# Editing an antibody Fv against a DUF4240 domain-containing protein

The target is a DUF4240 domain-containing protein from Streptosporangiales, or possibly one domain of it: MSTWPTWDEWLLTLDPERRAAALALRDRFAALGDAEPEAAARSEVMEDVPQLARYLVLRRLWANGMSWTPEKVSQVPAARRLVEGGADPADVTRAMNAAAYDAVFAALYAISYGADPEEEDAALPGWCLLETTPEGELTGRPLGALHEDILTLDPSGRDGADLWA

The starting binder is an antibody Fv with these heavy and light variable domains: VH: QVQLVQSGAEVKKPGASVKVSCKASGYTFTRYYMHWVRQAPGQGLEWMGYIENHKSFIKYNEKFKGKATMTSDTSASTAYMELSSLRSDDTAVYYCARSKGKQPHSMAYWGQGTTVTVSS VL: DIVMTQSPSTLSASVGDRVTITCKASQSVKDFLAWYQQKPGKAPKLLISDAKTLQSGVPSRFSGSGSGTEFTLTISSLQPDDFATYFCQQGYRSPYTFGQGTKLEIK

Predicted complex (target, then binder):
């Protein structure tokens, strides 16, 4: 089994400038509600991956895209008819959130990857989602496969388990 | 003909580092992902991470953050994985593997493996 | 992490037999499921990608089925070359994970 250094041990391996950046990142993740802000900050520093930008996108998608409640469900005519017909409101809500998750996954998959690899002979465009500075300048870091981390950033900390309960 | 040729076996003492190379040929190196997978003696397969060689997007298995560093040299069509602060439980065969397509989901082409042995 | 559980862990069979190996995921991996064959001292070989897609050069006696959480690798008529260890692997979310393996032995 590999033994990973602790956060404190790892910080001591960094020069002072990188150490300060790591601490600032940890504090930003914590302020934004990340469940493991030290791990997120270490990942960004060590892997040179824009974990903060990735977190902000996924956090917004959870808050705005996968946030059905029984109250919101009751305002959708088809869902209301199901509940009035005897369906459990909790089950209807879970089904709507599971479908929302699938739609978010499909969208992020499309954004993360270019044309189908089996179309090798086509001169097709590609695309890439890139991080910017607050001023809008490109950093050159791609956000990458966001769809792979949707469940990891479930604000409940349950890794998406509630979607299929 | 896709081919991945890895560097030779290594014997190291605890605390040392090792850098395994994986030289690719027969395809456009920058269009695919390179995975690293380890297999401890008598054990199953464990995914360590991947690197997209053109845009430099890297995804590590959390278990190997701080232990493994994956890099590539596109001019040499070569991927590298460095293991630091070696321990006896880092003893394993380490494979590089290229993605099937432009997505990283599966691993169609594998290197021959590099045995890293850590013993005092 | 998505846990991939294979059954059986060991399977004894004779040449000509039809065998199946099952792989269960702890949560949906959709169709992002691959099957590998590994012989002692050799690197794994991809057999099936995307749950059902047979790789070029892999004999048609191999097939994959399933979606979501439950997947099956089938060998319709075992040949001597098929005695090996088989692994499933999900590529749906990080970390990618493998099943523990199924060793297929000659009876």

The site on the target combines aromatic helix residues (Tyr101, Phe105, Tyr109), a loop bearing Tyr113, a largely nonpolar patch around Cys128 and Pro142, and acidic side chains including Glu47, Asp102, Glu148, Asp149 and Asp159. Antibody residues are labelled heavy or light and numbered sequentially along each chain.

All structures and binding outcomes here are computed predictions, with no measurement behind them. Each step edits the best design so far, called the parent, and is judged against it.

## CDR-L3 and CDR-H2

Step 1 is light Arg93→Lys. The arginine, in CDR-L3, lies against target Glu148 and Leu151, hydrogen-bonds to Thr152 and forms a salt bridge with Asp159. The edit is expected to hurt, so the starting design remains the parent. Lysine keeps only the contact with target Leu151. Positive charge alone is apparently not enough: arginine's longer reach and broad guanidinium group probably let it engage several partners at once.

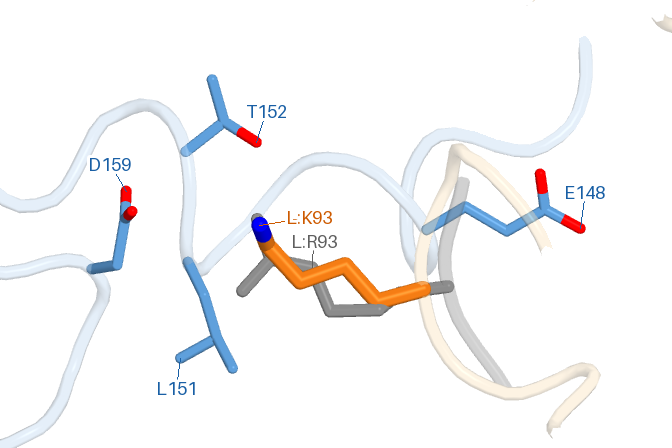
Light Arg93→Lys, with the old side chain in gray, the new one in orange, and target Glu148, Leu151, Thr152 and Asp159 in blue. Here and below, any dashes link polar atoms that lie close in one sampled model; the text goes by what most predictions agree on, which may be fewer bonds.

Step 2, heavy Lys55→Phe, changes a CDR-H2 residue that rests on target Cys128 and Pro142. This is expected to help, and the variant becomes the parent. Phenylalanine keeps those contacts and reaches target Leu130, while heavy Lys59 gains a salt bridge to target Glu148. The ring likely covers this nonpolar patch better, with no charged tip that needs to stay in water.

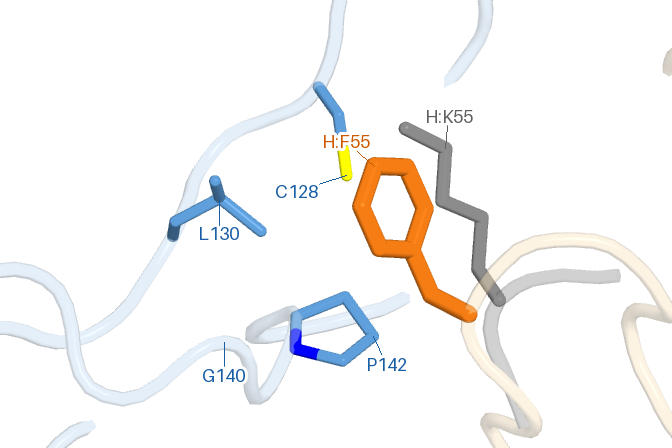
Heavy Lys55→Phe beside target Cys128, Leu130, Gly140 and Pro142.

Step 3 returns to CDR-L3 with light Tyr96→Phe. The tyrosine both leans on target Glu148 and hydrogen-bonds to it. The change is expected to hurt and is dropped. The ring still touches the glutamate, but the hydrogen bond disappears with the hydroxyl, suggesting that this carboxylate needs a polar partner when the antibody covers it.

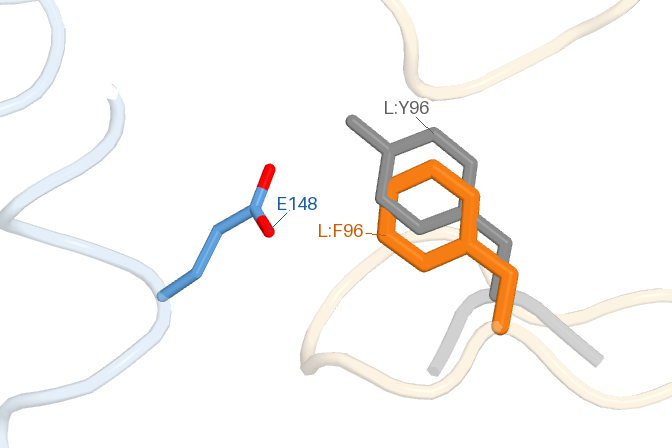
Light Tyr96→Phe next to target Glu148.

## CDR-H1, the light-chain loops and CDR-H2

Step 4 combines heavy Arg31→Lys + light Ser94→Lys. The arginine, in CDR-H1, only grazes target Glu120 and Asp121, and the serine, in CDR-L3, just brushes target Glu148. The pair is expected to hurt badly, and the parent stands. The variant cannot be placed on the target with confidence, so its contacts offer no explanation, and this step alone cannot separate the edits.

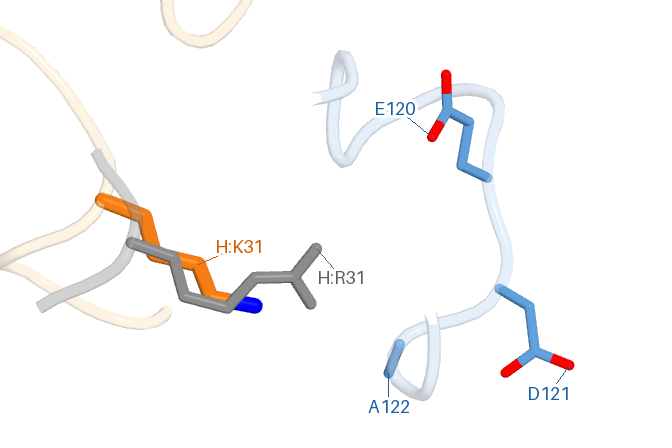
Heavy Arg31→Lys near target Glu120, Asp121 and Ala122.

Step 5 is light Phe32→Ile + light Arg93→Tyr. The phenylalanine, in CDR-L1, sits against target Phe105 and Tyr109, while the arginine engages target Leu151, Thr152 and Asp159. Together the edits are expected to hurt a great deal, and neither is kept. Isoleucine reaches only target Tyr109. The new tyrosine gives up the arginine's partners to lie on target Glu148 and hydrogen-bond to its backbone, and light Tyr96 loses its packing there. Reduced aromatic contact and the missing salt bridge may both contribute.

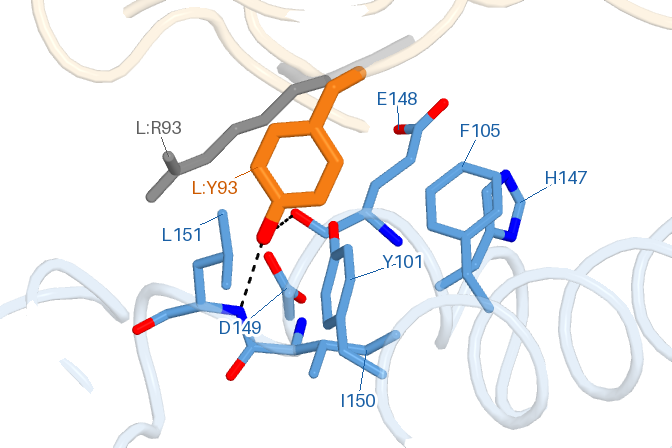
Light Arg93→Tyr among target Tyr101, Phe105 and the stretch from His147 to Leu151.

Step 6 pairs heavy Phe55→Leu + light Lys30→Arg. The phenylalanine covers target Cys128, Leu130 and Pro142, and the lysine, in CDR-L1, forms a salt bridge with target Asp102. The combination is expected to make little difference, so the parent is unchanged. Leucine touches only target Pro142, whereas arginine preserves the salt bridge and adds contact with target Phe105. A loss may be offsetting a gain, although both edits could simply be mild.

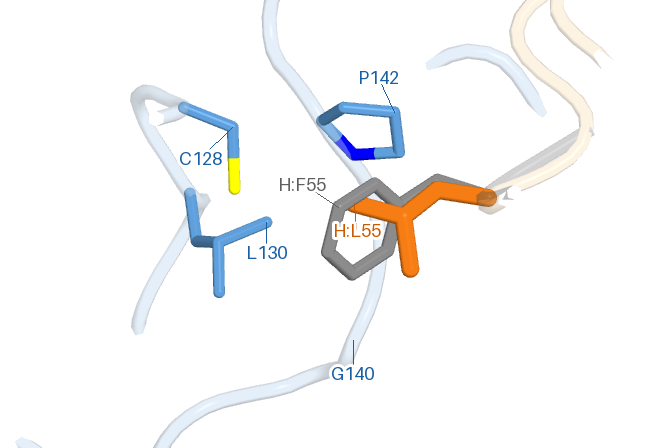
Heavy Phe55→Leu with target Cys128, Leu130, Gly140 and Pro142.

## CDR-H3, CDR-L1 and CDR-H1

Step 7, heavy Pro104→Gly, alters a CDR-H3 proline that rests against target Tyr113. It is expected to hurt severely and is discarded. No reliable bound arrangement emerges for the variant. Proline restricts the backbone and glycine frees it, so a plausible reading is that the loop loses its shape along with a packing surface.

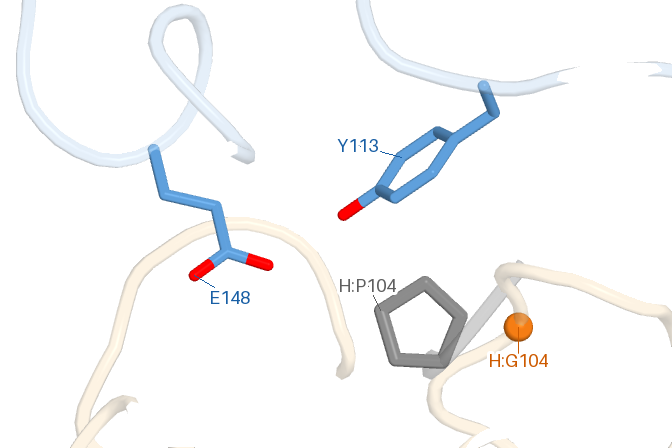
Heavy Pro104→Gly, with the variant superimposed on the parent's pose, near target Tyr113 and Glu148.

Step 8 makes the edit light Lys30→Phe, at the residue paired with target Asp102. The edit is expected to hurt greatly, and the lysine stays. Again the position of the antibody is too uncertain for contacts to be read. Phenylalanine cannot form a salt bridge, while the arginine tolerated in step 6 can, which points to a need for positive charge here.

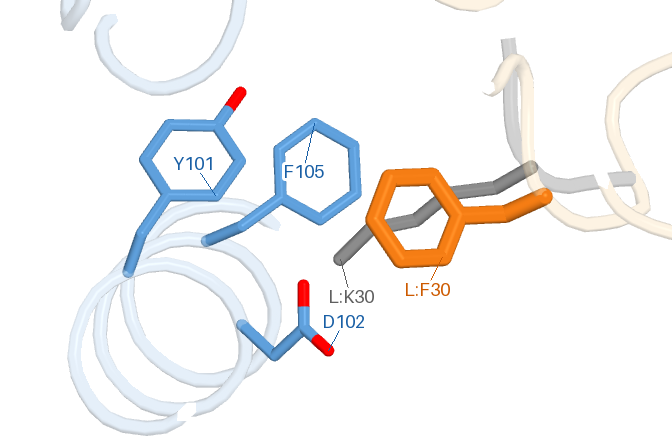
Light Lys30→Phe beside target Tyr101, Asp102 and Phe105.

Step 9 is heavy Arg31→Pro, where the arginine has only glancing contact with target Glu120 and Asp121. This is expected to hurt and is not carried forward. Proline makes no consistent contact with the target. So small a change in contacts explains little; proline may distort CDR-H1, or the edit may remove a longer-range attraction to the acidic residues.

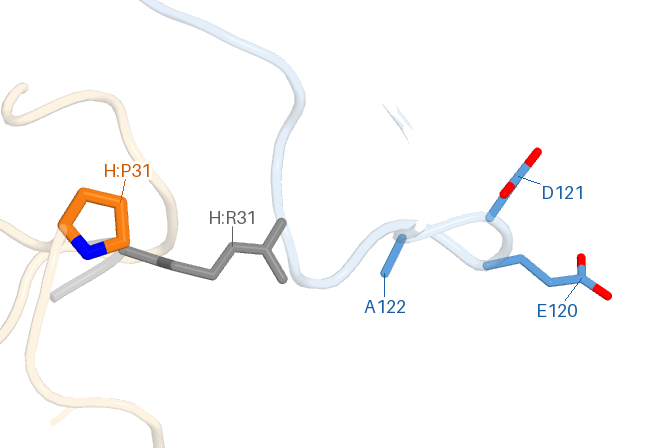
Heavy Arg31→Pro with target Glu120, Asp121 and Ala122.

Step 10 applies heavy Arg31→Lys alone, at the same fringe near target Glu120 and Asp121. Predicted binding is essentially unchanged, and the parent is retained. Lysine also lacks a persistent contact, but unlike proline it preserves the charge and an ordinary backbone, either of which could account for the difference. The large loss in step 4 therefore probably traces to light Ser94→Lys, alone or through the combination.

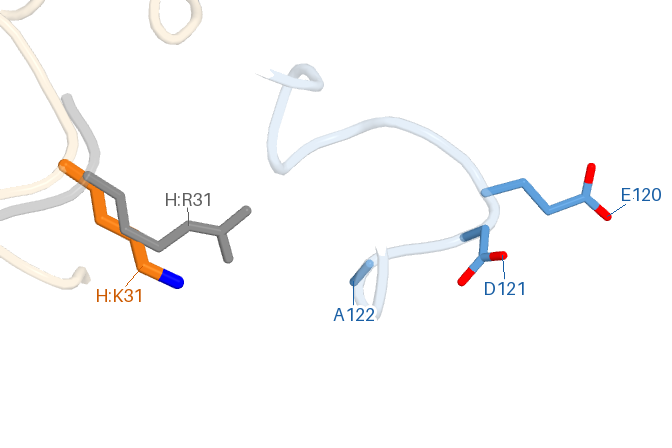
Heavy Arg31→Lys alongside target Glu120, Asp121 and Ala122.

Step 11 introduces heavy Gln103→Pro in CDR-H3, where the glutamine lies against target Tyr109 and Tyr113. The edit is expected to help, and it joins heavy Phe55 in the new parent. Proline touches the same tyrosines, and the gains appear in CDR-H1: heavy Arg31 now meets target Pro117, and heavy Tyr32 contacts and hydrogen-bonds to target Glu118. Consecutive prolines may stiffen CDR-H3 in a shape that lets the neighboring loop settle onto the target.

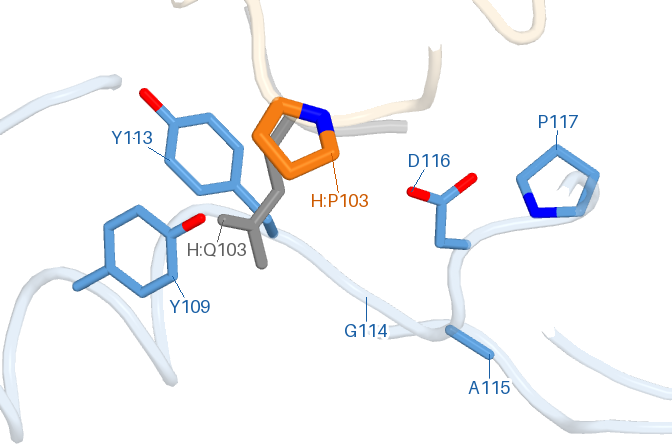
Heavy Gln103→Pro with target Tyr109 and the stretch from Tyr113 to Pro117.

## The heavy chain around target Glu47 and Pro117

Step 12 is heavy Arg31→Lys + heavy Ile58→Leu. The arginine now rests on target Pro117, and the isoleucine, in CDR-H2, scarcely reaches target Glu47 and Val49. The pair is expected to help, and both edits pass into the parent. Lysine holds on to target Pro117, and leucine settles against target Glu47, perhaps because its different branching fits better. Step 10 hints that leucine matters more, but the surroundings of heavy position 31 have since changed, so the gain belongs to the pair.

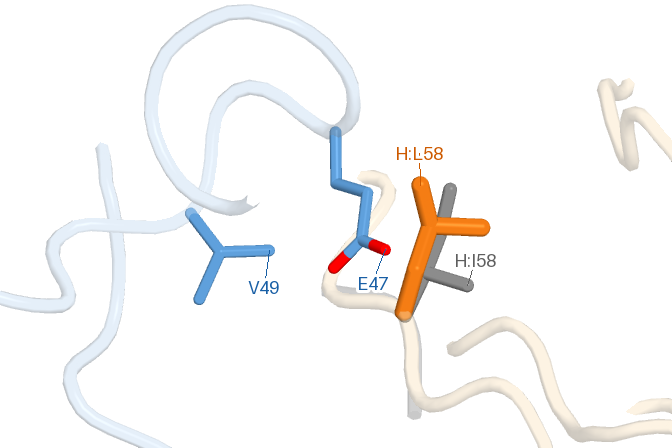
Heavy Ile58→Leu next to target Glu47 and Val49.

Step 13, heavy Lys102→Tyr, replaces a CDR-H3 residue that touches target Tyr113 and Asp116 and makes a backbone hydrogen bond with the latter. It is expected to hurt and is set aside. Tyrosine spreads over target Tyr113, Gly114, Asp116 and Pro117, but that hydrogen bond is gone. Heavy Tyr33 and Tyr50 also lose their packing against target Tyr113 and Glu148, respectively, and heavy Lys59 loses its hydrogen bond to the backbone of target Ala145. The bulky ring seems to gain local contact at the expense of the wider fit.

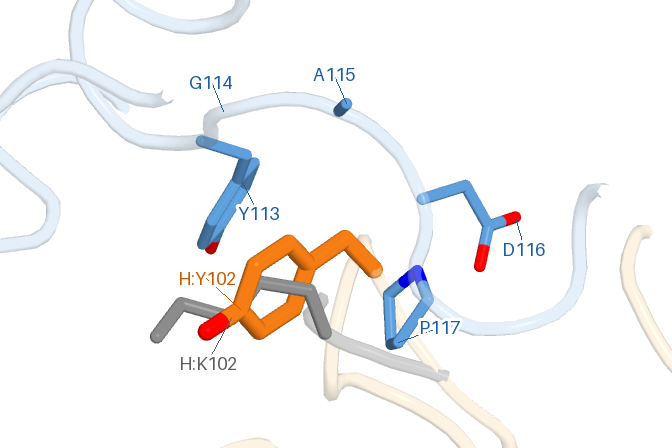
Heavy Lys102→Tyr along target residues Tyr113 to Pro117.

Step 14 is heavy Tyr32→Arg. This CDR-H1 tyrosine lies across target Pro117 and Glu118 and hydrogen-bonds to the glutamate. The replacement is expected to hurt, so tyrosine remains. Arginine leaves those partners for a salt bridge with target Glu120, and heavy Lys102 stops packing against target Asp116. A charge pair at the edge of the site is probably worth less than a well-seated ring with a hydrogen bond.

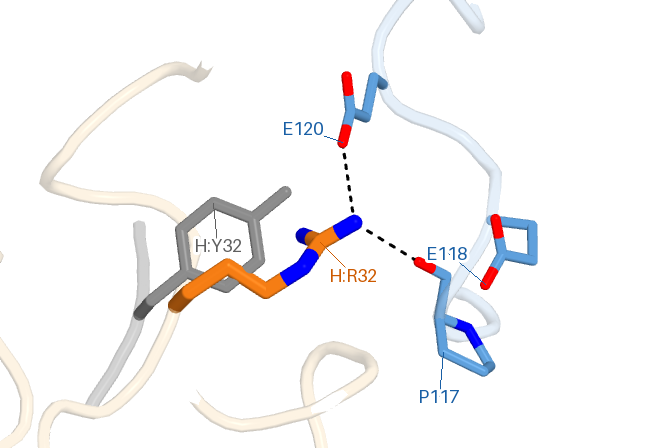
Heavy Tyr32→Arg near target Pro117, Glu118 and Glu120.

## The contacts with target Tyr109 and Tyr113

Step 15 brings heavy His105→Asn to CDR-H3, where the histidine presses on target Tyr109 and hydrogen-bonds to it. The edit is expected to be roughly neutral and is not adopted. Asparagine keeps the hydrogen bond without the packing, and heavy Phe57 picks up contact with target Ala145. The polar interaction may thus matter more here than the ring.

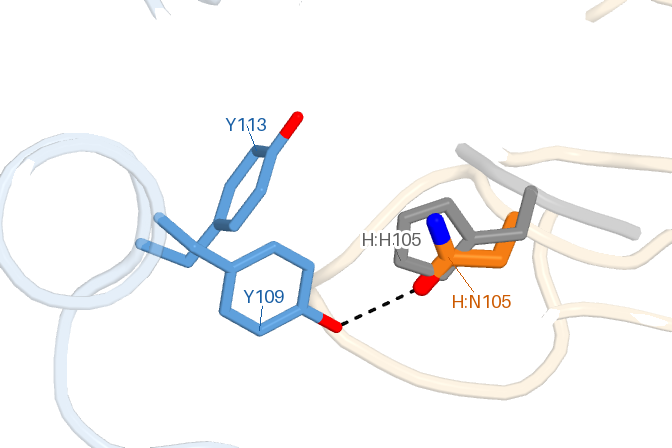
Heavy His105→Asn beside target Tyr109 and Tyr113.

Step 16 combines heavy His105→Tyr + light Phe32→Glu. Both original residues contact target Tyr109, and the phenylalanine also meets target Phe105. These edits are expected to hurt sharply, and the parent stays as it is. The new tyrosine finds no stable contact, the glutamate only skims target Tyr109, and heavy Lys59 loses its bond to the backbone of target Ala145. Tyrosine may be too large, and a carboxylate is likely a poor match for aromatic rings on an acidic protein, but their effects cannot be separated.

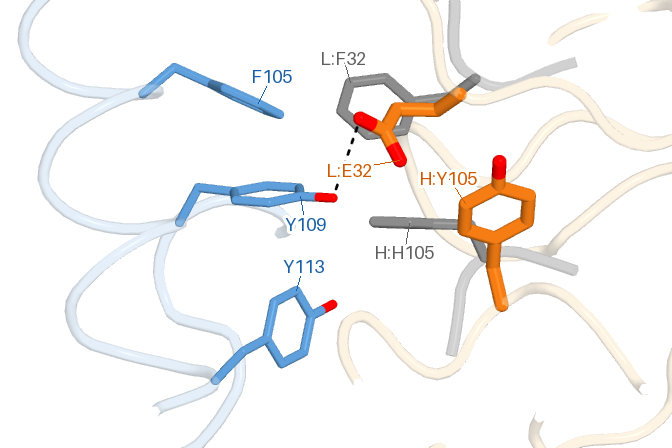
Heavy His105→Tyr + light Phe32→Glu around target Phe105, Tyr109 and Tyr113.

Step 17, heavy Pro104→Met, revisits the proline lying against target Tyr113. The change is expected to hurt badly and is rejected. Methionine still touches that tyrosine, but heavy His105 loses its hydrogen bond to target Tyr109, and heavy Lys59 loses its links to target Ala145 and Glu148. With glycine and methionine both faring so poorly, proline's compact ring and constrained backbone are probably what this position needs.

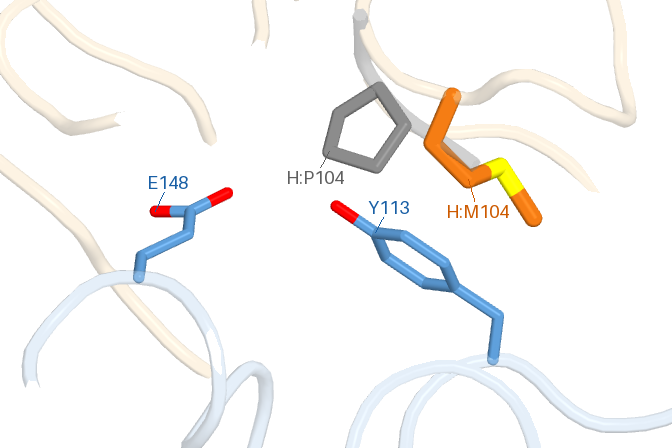
Heavy Pro104→Met with target Tyr113 and Glu148.

## The interface as a whole

The best design is the parent formed in step 12, which carries heavy Arg31→Lys + Lys55→Phe + Ile58→Leu + Gln103→Pro and an unchanged light chain. It is predicted to bind far better than the start, and its interface is modelled with confidence.

Its sequence is: VH: QVQLVQSGAEVKKPGASVKVSCKASGYTFTKYYMHWVRQAPGQGLEWMGYIENHFSFLKYNEKFKGKATMTSDTSASTAYMELSSLRSDDTAVYYCARSKGKPPHSMAYWGQGTTVTVSS VL: DIVMTQSPSTLSASVGDRVTITCKASQSVKDFLAWYQQKPGKAPKLLISDAKTLQSGVPSRFSGSGSGTEFTLTISSLQPDDFATYFCQQGYRSPYTFGQGTKLEIK

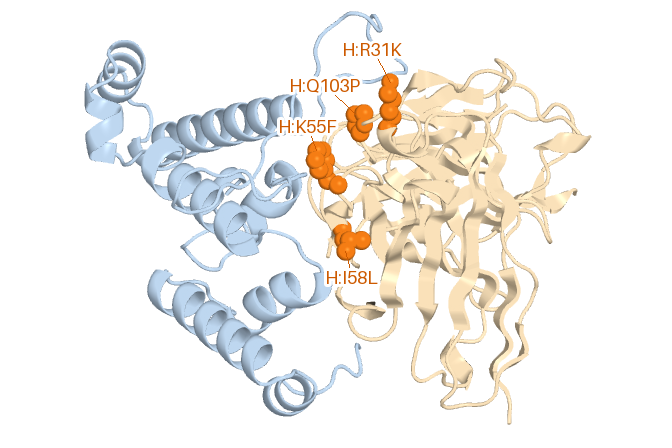
The whole final complex, with the target in pale blue, the antibody in pale orange and the side chains that differ from the start as orange spheres.

The predictions favor a binder that meets this target's nonpolar surfaces with rings: heavy Phe55 on target Cys128, Leu130 and Pro142, light Phe32 on target Phe105 and Tyr109, and heavy Tyr32 on target Pro117 and Glu118. They also favor prolines at heavy 103 and 104 against target Tyr113, flanked by lysine at heavy 102 and a modestly sized hydrogen-bonding residue, histidine or asparagine, at heavy 105. Heavy Lys31 and Leu58 are favored as a pair.

For the acidic residues, the predictions prefer well-placed partners: lysine or arginine at light 30 for target Asp102, arginine at light 93 for target Asp159, and the hydroxyl of light Tyr96 for target Glu148. Heavy Tyr50, Phe57, Lys59, Lys65 and Arg98 and light Tyr92 also support the modelled interface, though no step varies them.

They argue against replacing heavy Pro104, putting proline at heavy 31 or a bulky ring at heavy 102, and stripping away established polar contacts. Even on this acidic target, extra positive charge is no sure gain: arginine at heavy 32 is expected to weaken binding, and lysine at light 94 probably does so too.